# Shaping a nanobody against a (2Fe-2S) ferredoxin domain

The target is a (2Fe-2S) ferredoxin domain-containing protein from Nitrobacteraceae.

Target sequence: MPEKSSKSASPMLVRPRRAAPVLVCRKCLKRSDEGRDVGRALKSELKARRPDGLKPAKLVMTGCFGLCPKRSIVVASGASLQRQEYVLVEDRDQVPRALALLNGERDG

Starting nanobody, numbered sequentially rather than by an antibody scheme: QVQLQESGGGLVQPGGSLRLSCAASGLTSSNYSMGWFRQAPGKEREFVAMISSSGDSTDYADSVKGRFTISRDNGKNTVYLQMDSLKPEDTAVYYCAAGALIISGRGLRLGADSWGQGTQVTVSS

The predicted pose of the binder on its target:
Amino acid sequence: MPEKSSKSASPMLVRPRRAAPVLVCRKCLKRSDEGRDVGRALKSELKARRPDGLKPAKLVMTGCFGLCPKRSIVVASGASLQRQEYVLVEDRDQVPRALALLNGERDG
Amino acid sequence: QVQLQESGGGLVQPGGSLRLSCAASGLTSSNYSMGWFRQAPGKEREFVAMISSSGDSTDYADSVKGRFTISRDNGKNTVYLQMDSLKPEDTAVYYCAAGALIISGRGLRLGADSWGQGTQVTVSS
Repeated sequence: MPEKSSKSASPMLVRPRRAAPVLVCRKCLKRSDEGRDVGRALKSELKARRPDGLKPAKLVMTGCFGLCPKRSIVVASGASLQRQEYVLVEDRDQVPRALALLNGERDG
Repeated sequence: QVQLQESGGGLVQPGGSLRLSCAASGLTSSNYSMGWFRQAPGKEREFVAMISSSGDSTDYADSVKGRFTISRDNGKNTVYLQMDSLKPEDTAVYYCAAGALIISGRGLRLGADSWGQGTQVTVSS
């Protein structure tokens, strides 16, 4: 029988074999046909990206970030939020650039 | 990949005007948000102005508001920076940049991933 360790209630640390999720405002996606198209493009592009040793990131829909842009979709990642930055996606053709920015791929 | 070429820099006296141009080329250049940054000697590169890919949204650094105007002509894939009421402190190398919109603590900004070579603007008597 496995010995049950003392339960001092320390949480477990897990390192999943999947890239960190990308977060998108649910309301932005549902506001328009452009928003839904951006959502489909985000899912498709994330599935196409294969980081070494990791499964593709999941697109996670969130509640409002409190920014409420009229014509763009708010997207974030853990890394971008640590920089206090949100990427605004205006149409599906911007999705590859948006994902690169979330990963910190910029010079300015 | 977008490629950027600036033009229009030069020497001008205080109170004068210049118009910078940035020609973009590439299959998706019309889908880029674009902008201008500048770097004076001994200083960090700083944001000047940005314009969204549609042209509907612009923002400016506080130091240039009311004096500089960014615009774009997507038919020519060109972004312009009209610089009026120039001051010696505007002296810098001005860089065109392309990328995506971001929101940060200072408002709408450009998350740049492509840069031009820079054009010198010198404001002196």

Every structure and binding effect here is computed, not observed in an experiment.

## CDR1 and CDR2 beside target Glu90

Imagine a candidate with proline in place of the binder's Ser33. How does its affinity compare with that of the starting design, our first template?

Prediction: higher. Serine only grazes target Glu90, while proline grazes Gln94 too. Elsewhere, binder Arg45 gains a hydrogen bond to the backbone of target Asp107, while binder Asn31 loses its bond to target Asp93 and binder Trp115 its packing against target Gly108. Proline may help by stiffening CDR1. This candidate becomes the template.

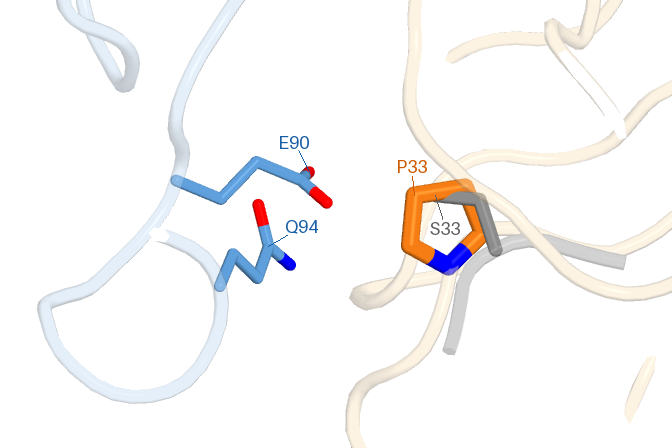
Proline in place of Ser33, with the old side chain gray, the new one orange, and target Glu90 and Gln94 blue. Only one of the repeated predictions is pictured each time, with dashes for its possible hydrogen bonds; a bond that most other predictions lack is treated as absent in the text.

Does the nanobody bind better with leucine in place of Ser53, in CDR2?

Prediction: no, worse. Serine hydrogen-bonds to target Glu90 through both backbone and side chain. Leucine has no hydroxyl to offer that carboxylate, which may be why no reliable binding arrangement emerges.

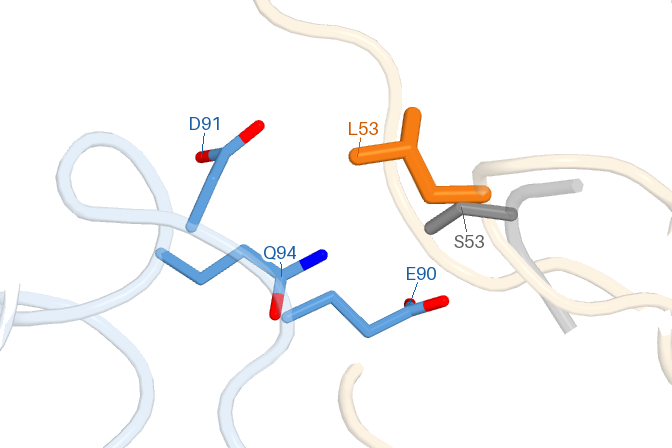
Leucine in place of Ser53, with target Glu90, Asp91 and Gln94.

## CDR3 along the target's strand and tail

Would isoleucine in place of the binder's Leu101 help or hurt?

Prediction: it would hurt. This leucine pairs its backbone with target Leu88 and rests against Leu88 and Glu90. The candidate cannot be placed with confidence; perhaps branching so near the backbone suits this site poorly.

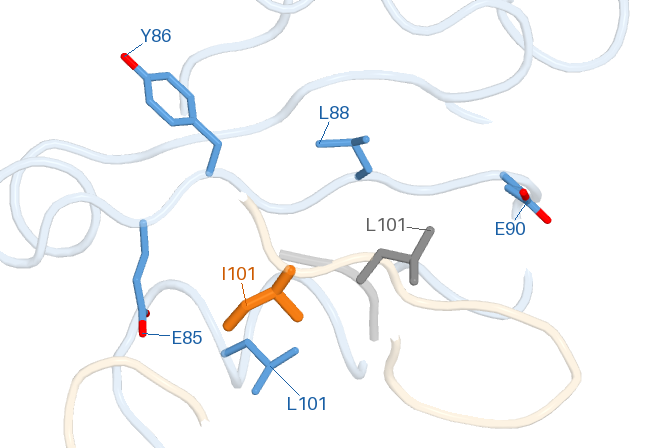
Isoleucine in place of binder Leu101, with target Glu85, Tyr86, Leu88, Glu90 and Leu101.

Does methionine in place of the binder's Ala112 enhance affinity over the template?

Prediction: no, it greatly diminishes it. Alanine shares a backbone hydrogen bond with target Asp107, whereas methionine leaves the complex uncertain. Such a close approach may leave little room for a long side chain.

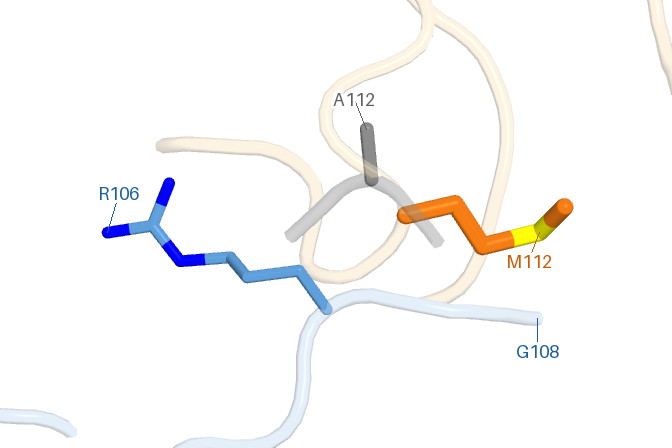
Methionine in place of Ala112, with target Arg106 and Gly108.

Which way does affinity move with tyrosine in place of the binder's Leu101?

Prediction: sharply downward. No dependable structure preserves leucine's contacts with target Leu88 and Glu90. A broad, rigid ring plausibly interferes with the backbone pairing.

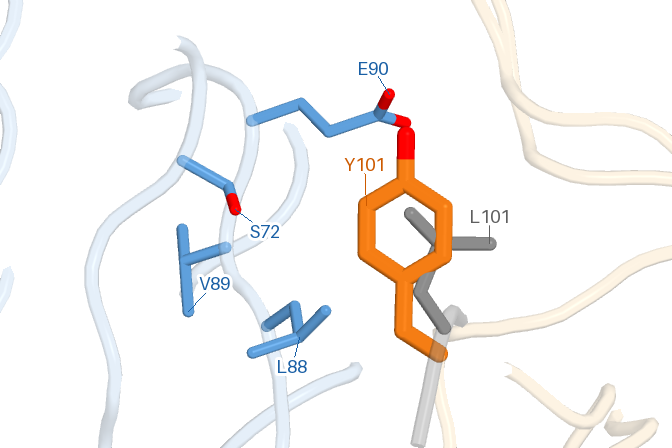
Tyrosine in place of binder Leu101, laid onto the template's pose, with target Ser72, Leu88, Val89 and Glu90.

## CDR1 and CDR3 around target Glu90 and Gln94

Suppose the binder carries both arginine in place of Asn31 and tryptophan in place of Leu101. How does its affinity compare?

Prediction: far lower. In the template, Asn31 merely brushes target Gln94, while the leucine lies against the target's strand. The candidate has no convincing bound position. Tryptophan's bulk is a reasonable suspect after tyrosine, but neither mutation is tested alone.

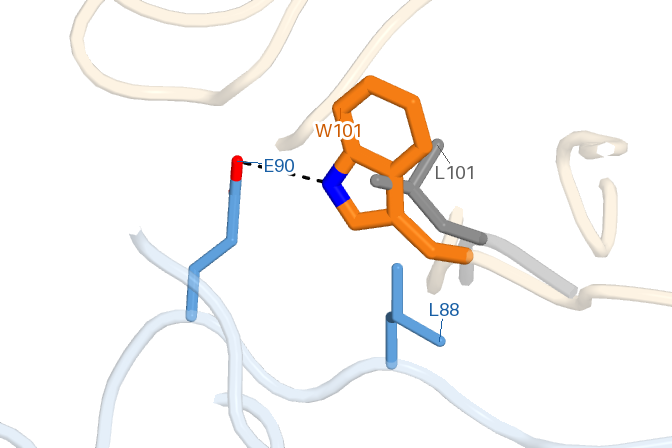
Tryptophan in place of binder Leu101, with target Leu88 and Glu90.

Is binding better with asparagine in place of the binder's Pro33?

Prediction: no, much worse. Proline's faint contacts with target Glu90 and Gln94 hardly explain why the whole arrangement becomes doubtful without it. Its advantage over both serine and asparagine suggests a role in shaping the loop.

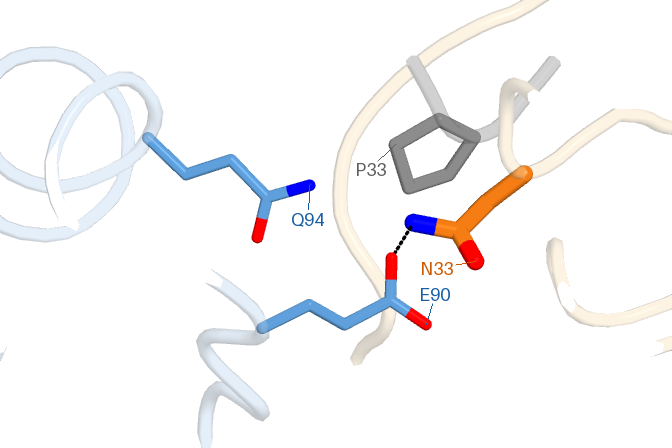
Asparagine in place of Pro33, with target Glu90 and Gln94.

## Around target Arg71 and Leu101

Would glutamate in place of Asp56, in CDR2, help or hurt?

Prediction: neither, really. Either acid forms a salt bridge with target Arg71, and the longer glutamate also lies against it. Meanwhile, binder Arg45 loses its bond to target Asp107, and binder Asp113 its packing against target Arg97. These shifts may cancel; the template stays.

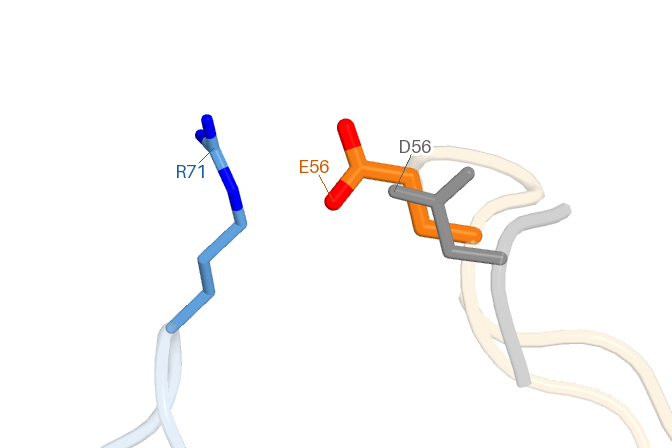
Glutamate in place of Asp56, with target Arg71.

Does a candidate combining glutamate in place of Asp56 with alanine in place of Gly111, in CDR3, show enhanced affinity?

Prediction: yes, enhanced. Glutamate meets target Arg71 as before, and binder Arg45 again loses its bond. Where glycine only skims target Leu101 and Arg106, alanine settles against that leucine. Since glutamate alone changes little, the gain probably comes from alanine's methyl meeting a hydrophobic neighbour. Both mutations enter the template.

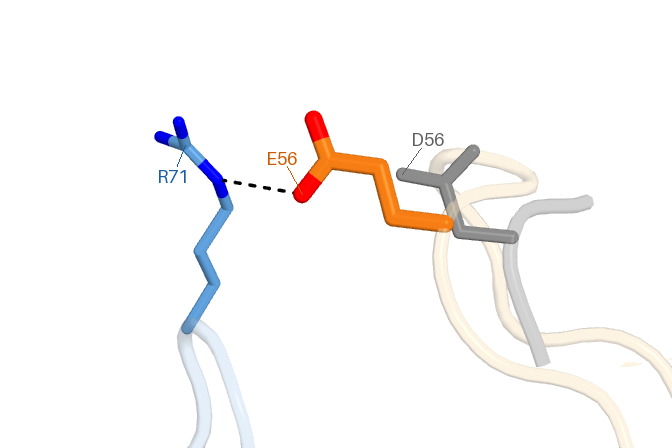
Glutamate in place of Asp56 in the paired candidate, with target Arg71.

## The target's helix and tail

Where does affinity go with asparagine in place of Ser29, in CDR1?

Prediction: it stays about level. Serine has no lasting contact with the target, and asparagine only just reaches target Asp93, apparently too lightly to matter. Serine stays.

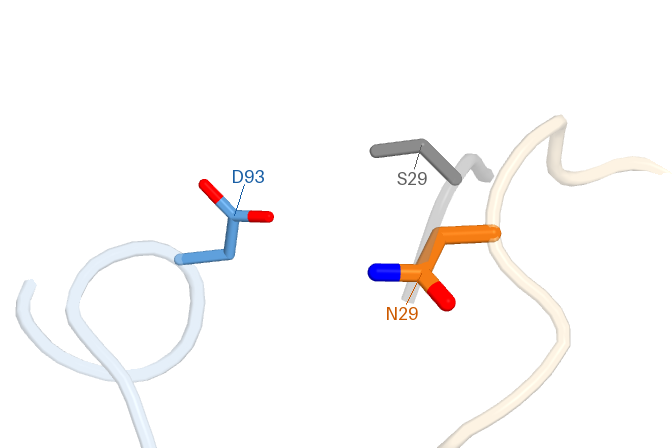
Asparagine in place of Ser29, with target Asp93.

Picture the template with histidine in place of Ala112, in CDR3. How does affinity compare?

Prediction: lower. In this template alanine only brushes target Asp107, and so does histidine, so the contacts do not explain the loss. Taken with methionine, the result suggests that a small residue fits best.

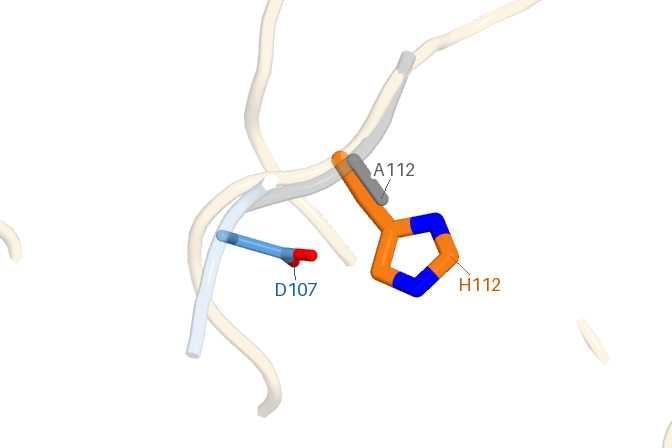
Histidine in place of Ala112, with target Asp107.

Does the nanobody bind better with proline in place of Ser30, in CDR1?

Prediction: no, about the same. Proline gives up serine's hydrogen bond to target Asp93 and finds no steady partner, while binder Glu56 loses its packing against target Arg71. Those contacts seem dispensable, but the mutation is not kept.

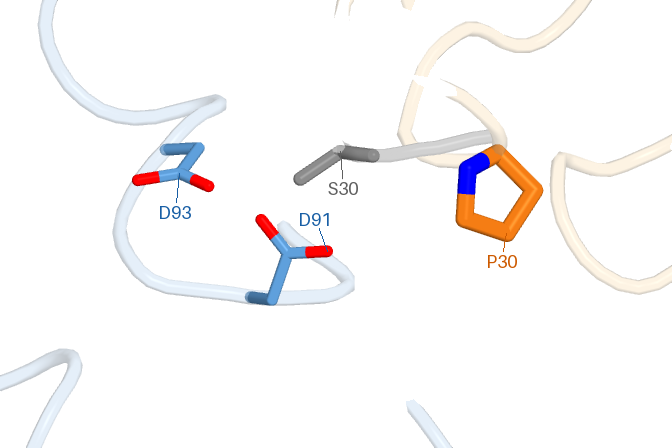
Proline in place of Ser30, with target Asp91 and Asp93.

Would histidine in place of the binder's Ala111 help or hurt?

Prediction: it would hurt. Both residues rest against target Leu101, and packing even appears between binder Ser30 and target Asp93, and between binder Ile102 and target Glu85. The contacts leave the loss unexplained, though a polar ring may suit leucine less well than a methyl does.

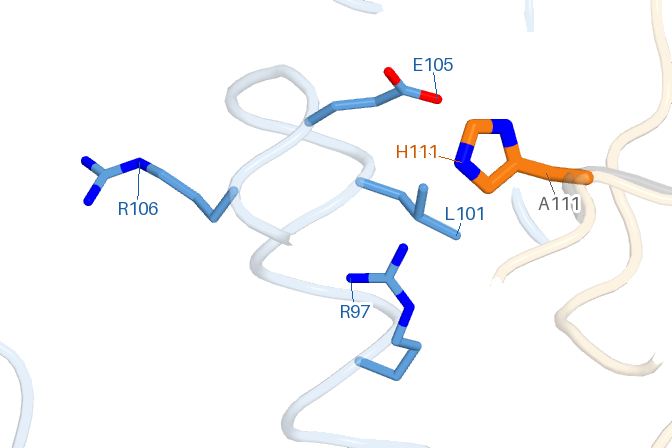
Histidine in place of Ala111, with target Arg97, Leu101, Glu105 and Arg106.

Is affinity enhanced by leucine in place of Ala100, in CDR3?

Prediction: yes. Alanine scarcely reaches target Arg97 and Leu101, whereas leucine nestles against Gln94, Arg97, Ala98 and Leu101 along the target's helix. It probably fills space that alanine leaves empty, burying nonpolar surface. Binder Pro33 also comes to rest against target Glu90. This candidate becomes the template.

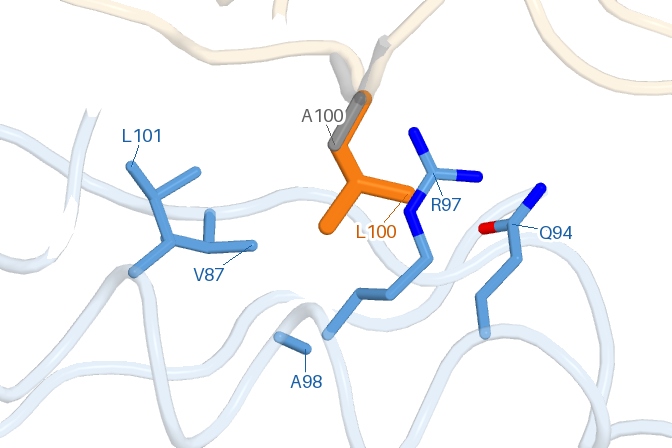
Leucine in place of Ala100, with target Val87, Gln94, Arg97, Ala98 and Leu101.

## CDR2 and its charged neighbours

Which way does affinity move when the binder has arginine in place of Ser53 and aspartate in place of Glu56?

Prediction: downward. Arginine keeps the backbone bond to target Glu90, lies against Glu90 and Asp91, and forms a salt bridge with the latter. However, serine's side-chain bond disappears, as does binder Pro33's packing. Aspartate retains the bridge to target Arg71. The two acids performed alike earlier, so arginine is the likelier cause, although it is not tested alone.

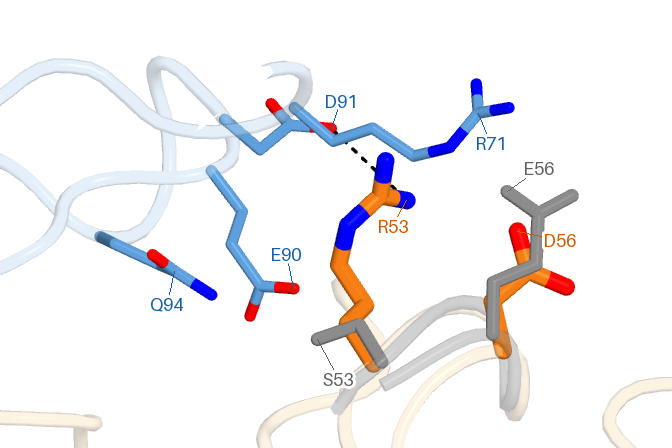
Arginine in place of Ser53 and aspartate in place of Glu56, with target Arg71, Glu90, Asp91 and Gln94.

## Around target Arg97 and the neighbouring strand

Imagine methionine in place of Tyr32, in CDR1, together with asparagine in place of Leu108, in CDR3. How does affinity compare with the template's?

Prediction: far lower. Tyrosine leans on target Arg97, and leucine lightly touches target Leu88. With both replaced, no trustworthy complex emerges. Losing the aromatic face could matter, as could making the CDR3 site polar; the effects cannot be separated.

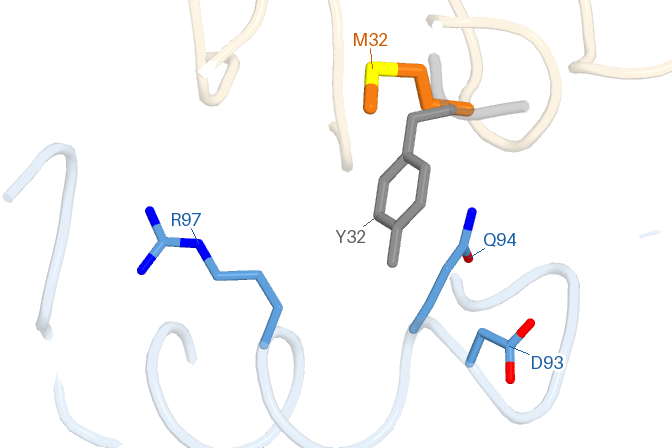
Methionine in place of Tyr32, with target Asp93, Gln94 and Arg97.

Is binding better with phenylalanine in place of the binder's Leu100?

Prediction: no, much worse. Phenylalanine meets the same helix residues as leucine and adds target Val87, so lost contacts are not the explanation. The ring may be too large or rigid for a space that leucine fills and alanine underfills.

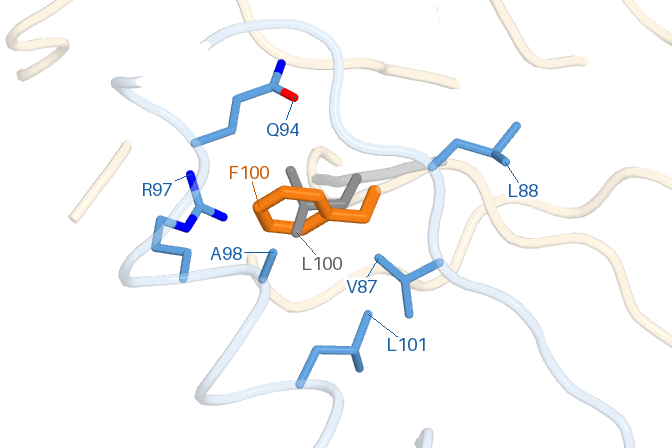
Phenylalanine in place of Leu100, with target Val87, Leu88, Gln94, Arg97, Ala98 and Leu101.

## The whole interface

The best design carries proline in place of Ser33, glutamate in place of Asp56, leucine in place of Ala100 and alanine in place of Gly111. It is predicted to bind far better than the start, with moderate confidence in its modelled interface.

Final sequence: QVQLQESGGGLVQPGGSLRLSCAASGLTSSNYPMGWFRQAPGKEREFVAMISSSGESTDYADSVKGRFTISRDNGKNTVYLQMDSLKPEDTAVYYCAAGLLIISGRGLRLAADSWGQGTQVTVSS

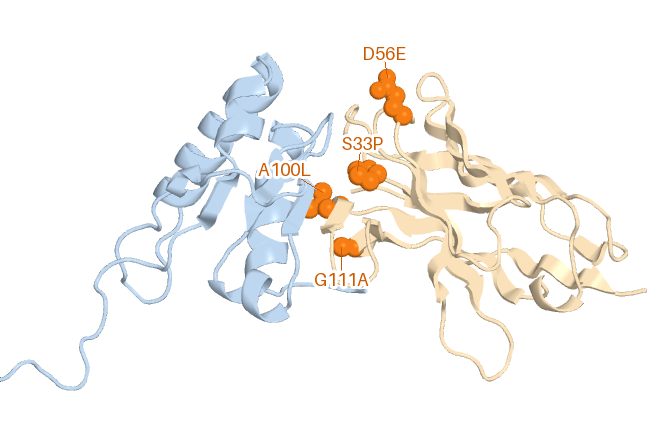
The final complex, with the target pale blue, the binder pale orange and side chains that differ from the start as orange spheres.

So what does this target want? The predictions favor a hydrophobic CDR3 running along its strand. Binder Leu101 and Ile103 pair their backbones with target Leu88 and Tyr86 respectively, while binder Ile102 covers target Val87. Against the helix, they favor leucine at binder position 100 and alanine at 111, with binder Tyr32 lying against target Arg97 and binder Asp113 forming a salt bridge to it.

Around that core, the favored binder has proline at 33, a small hydrogen-bonding serine at 53 facing target Glu90, and either acid at 56 facing target Arg71. Binder positions 29 and 30 tolerate the mutations tried.

The predictions argue against aromatic rings at binder positions 100 and 101, even isoleucine at 101, and bulky side chains at 53, 111 and 112. They favor side chains sized to their sites, since added contacts alone do not ensure stronger predicted binding.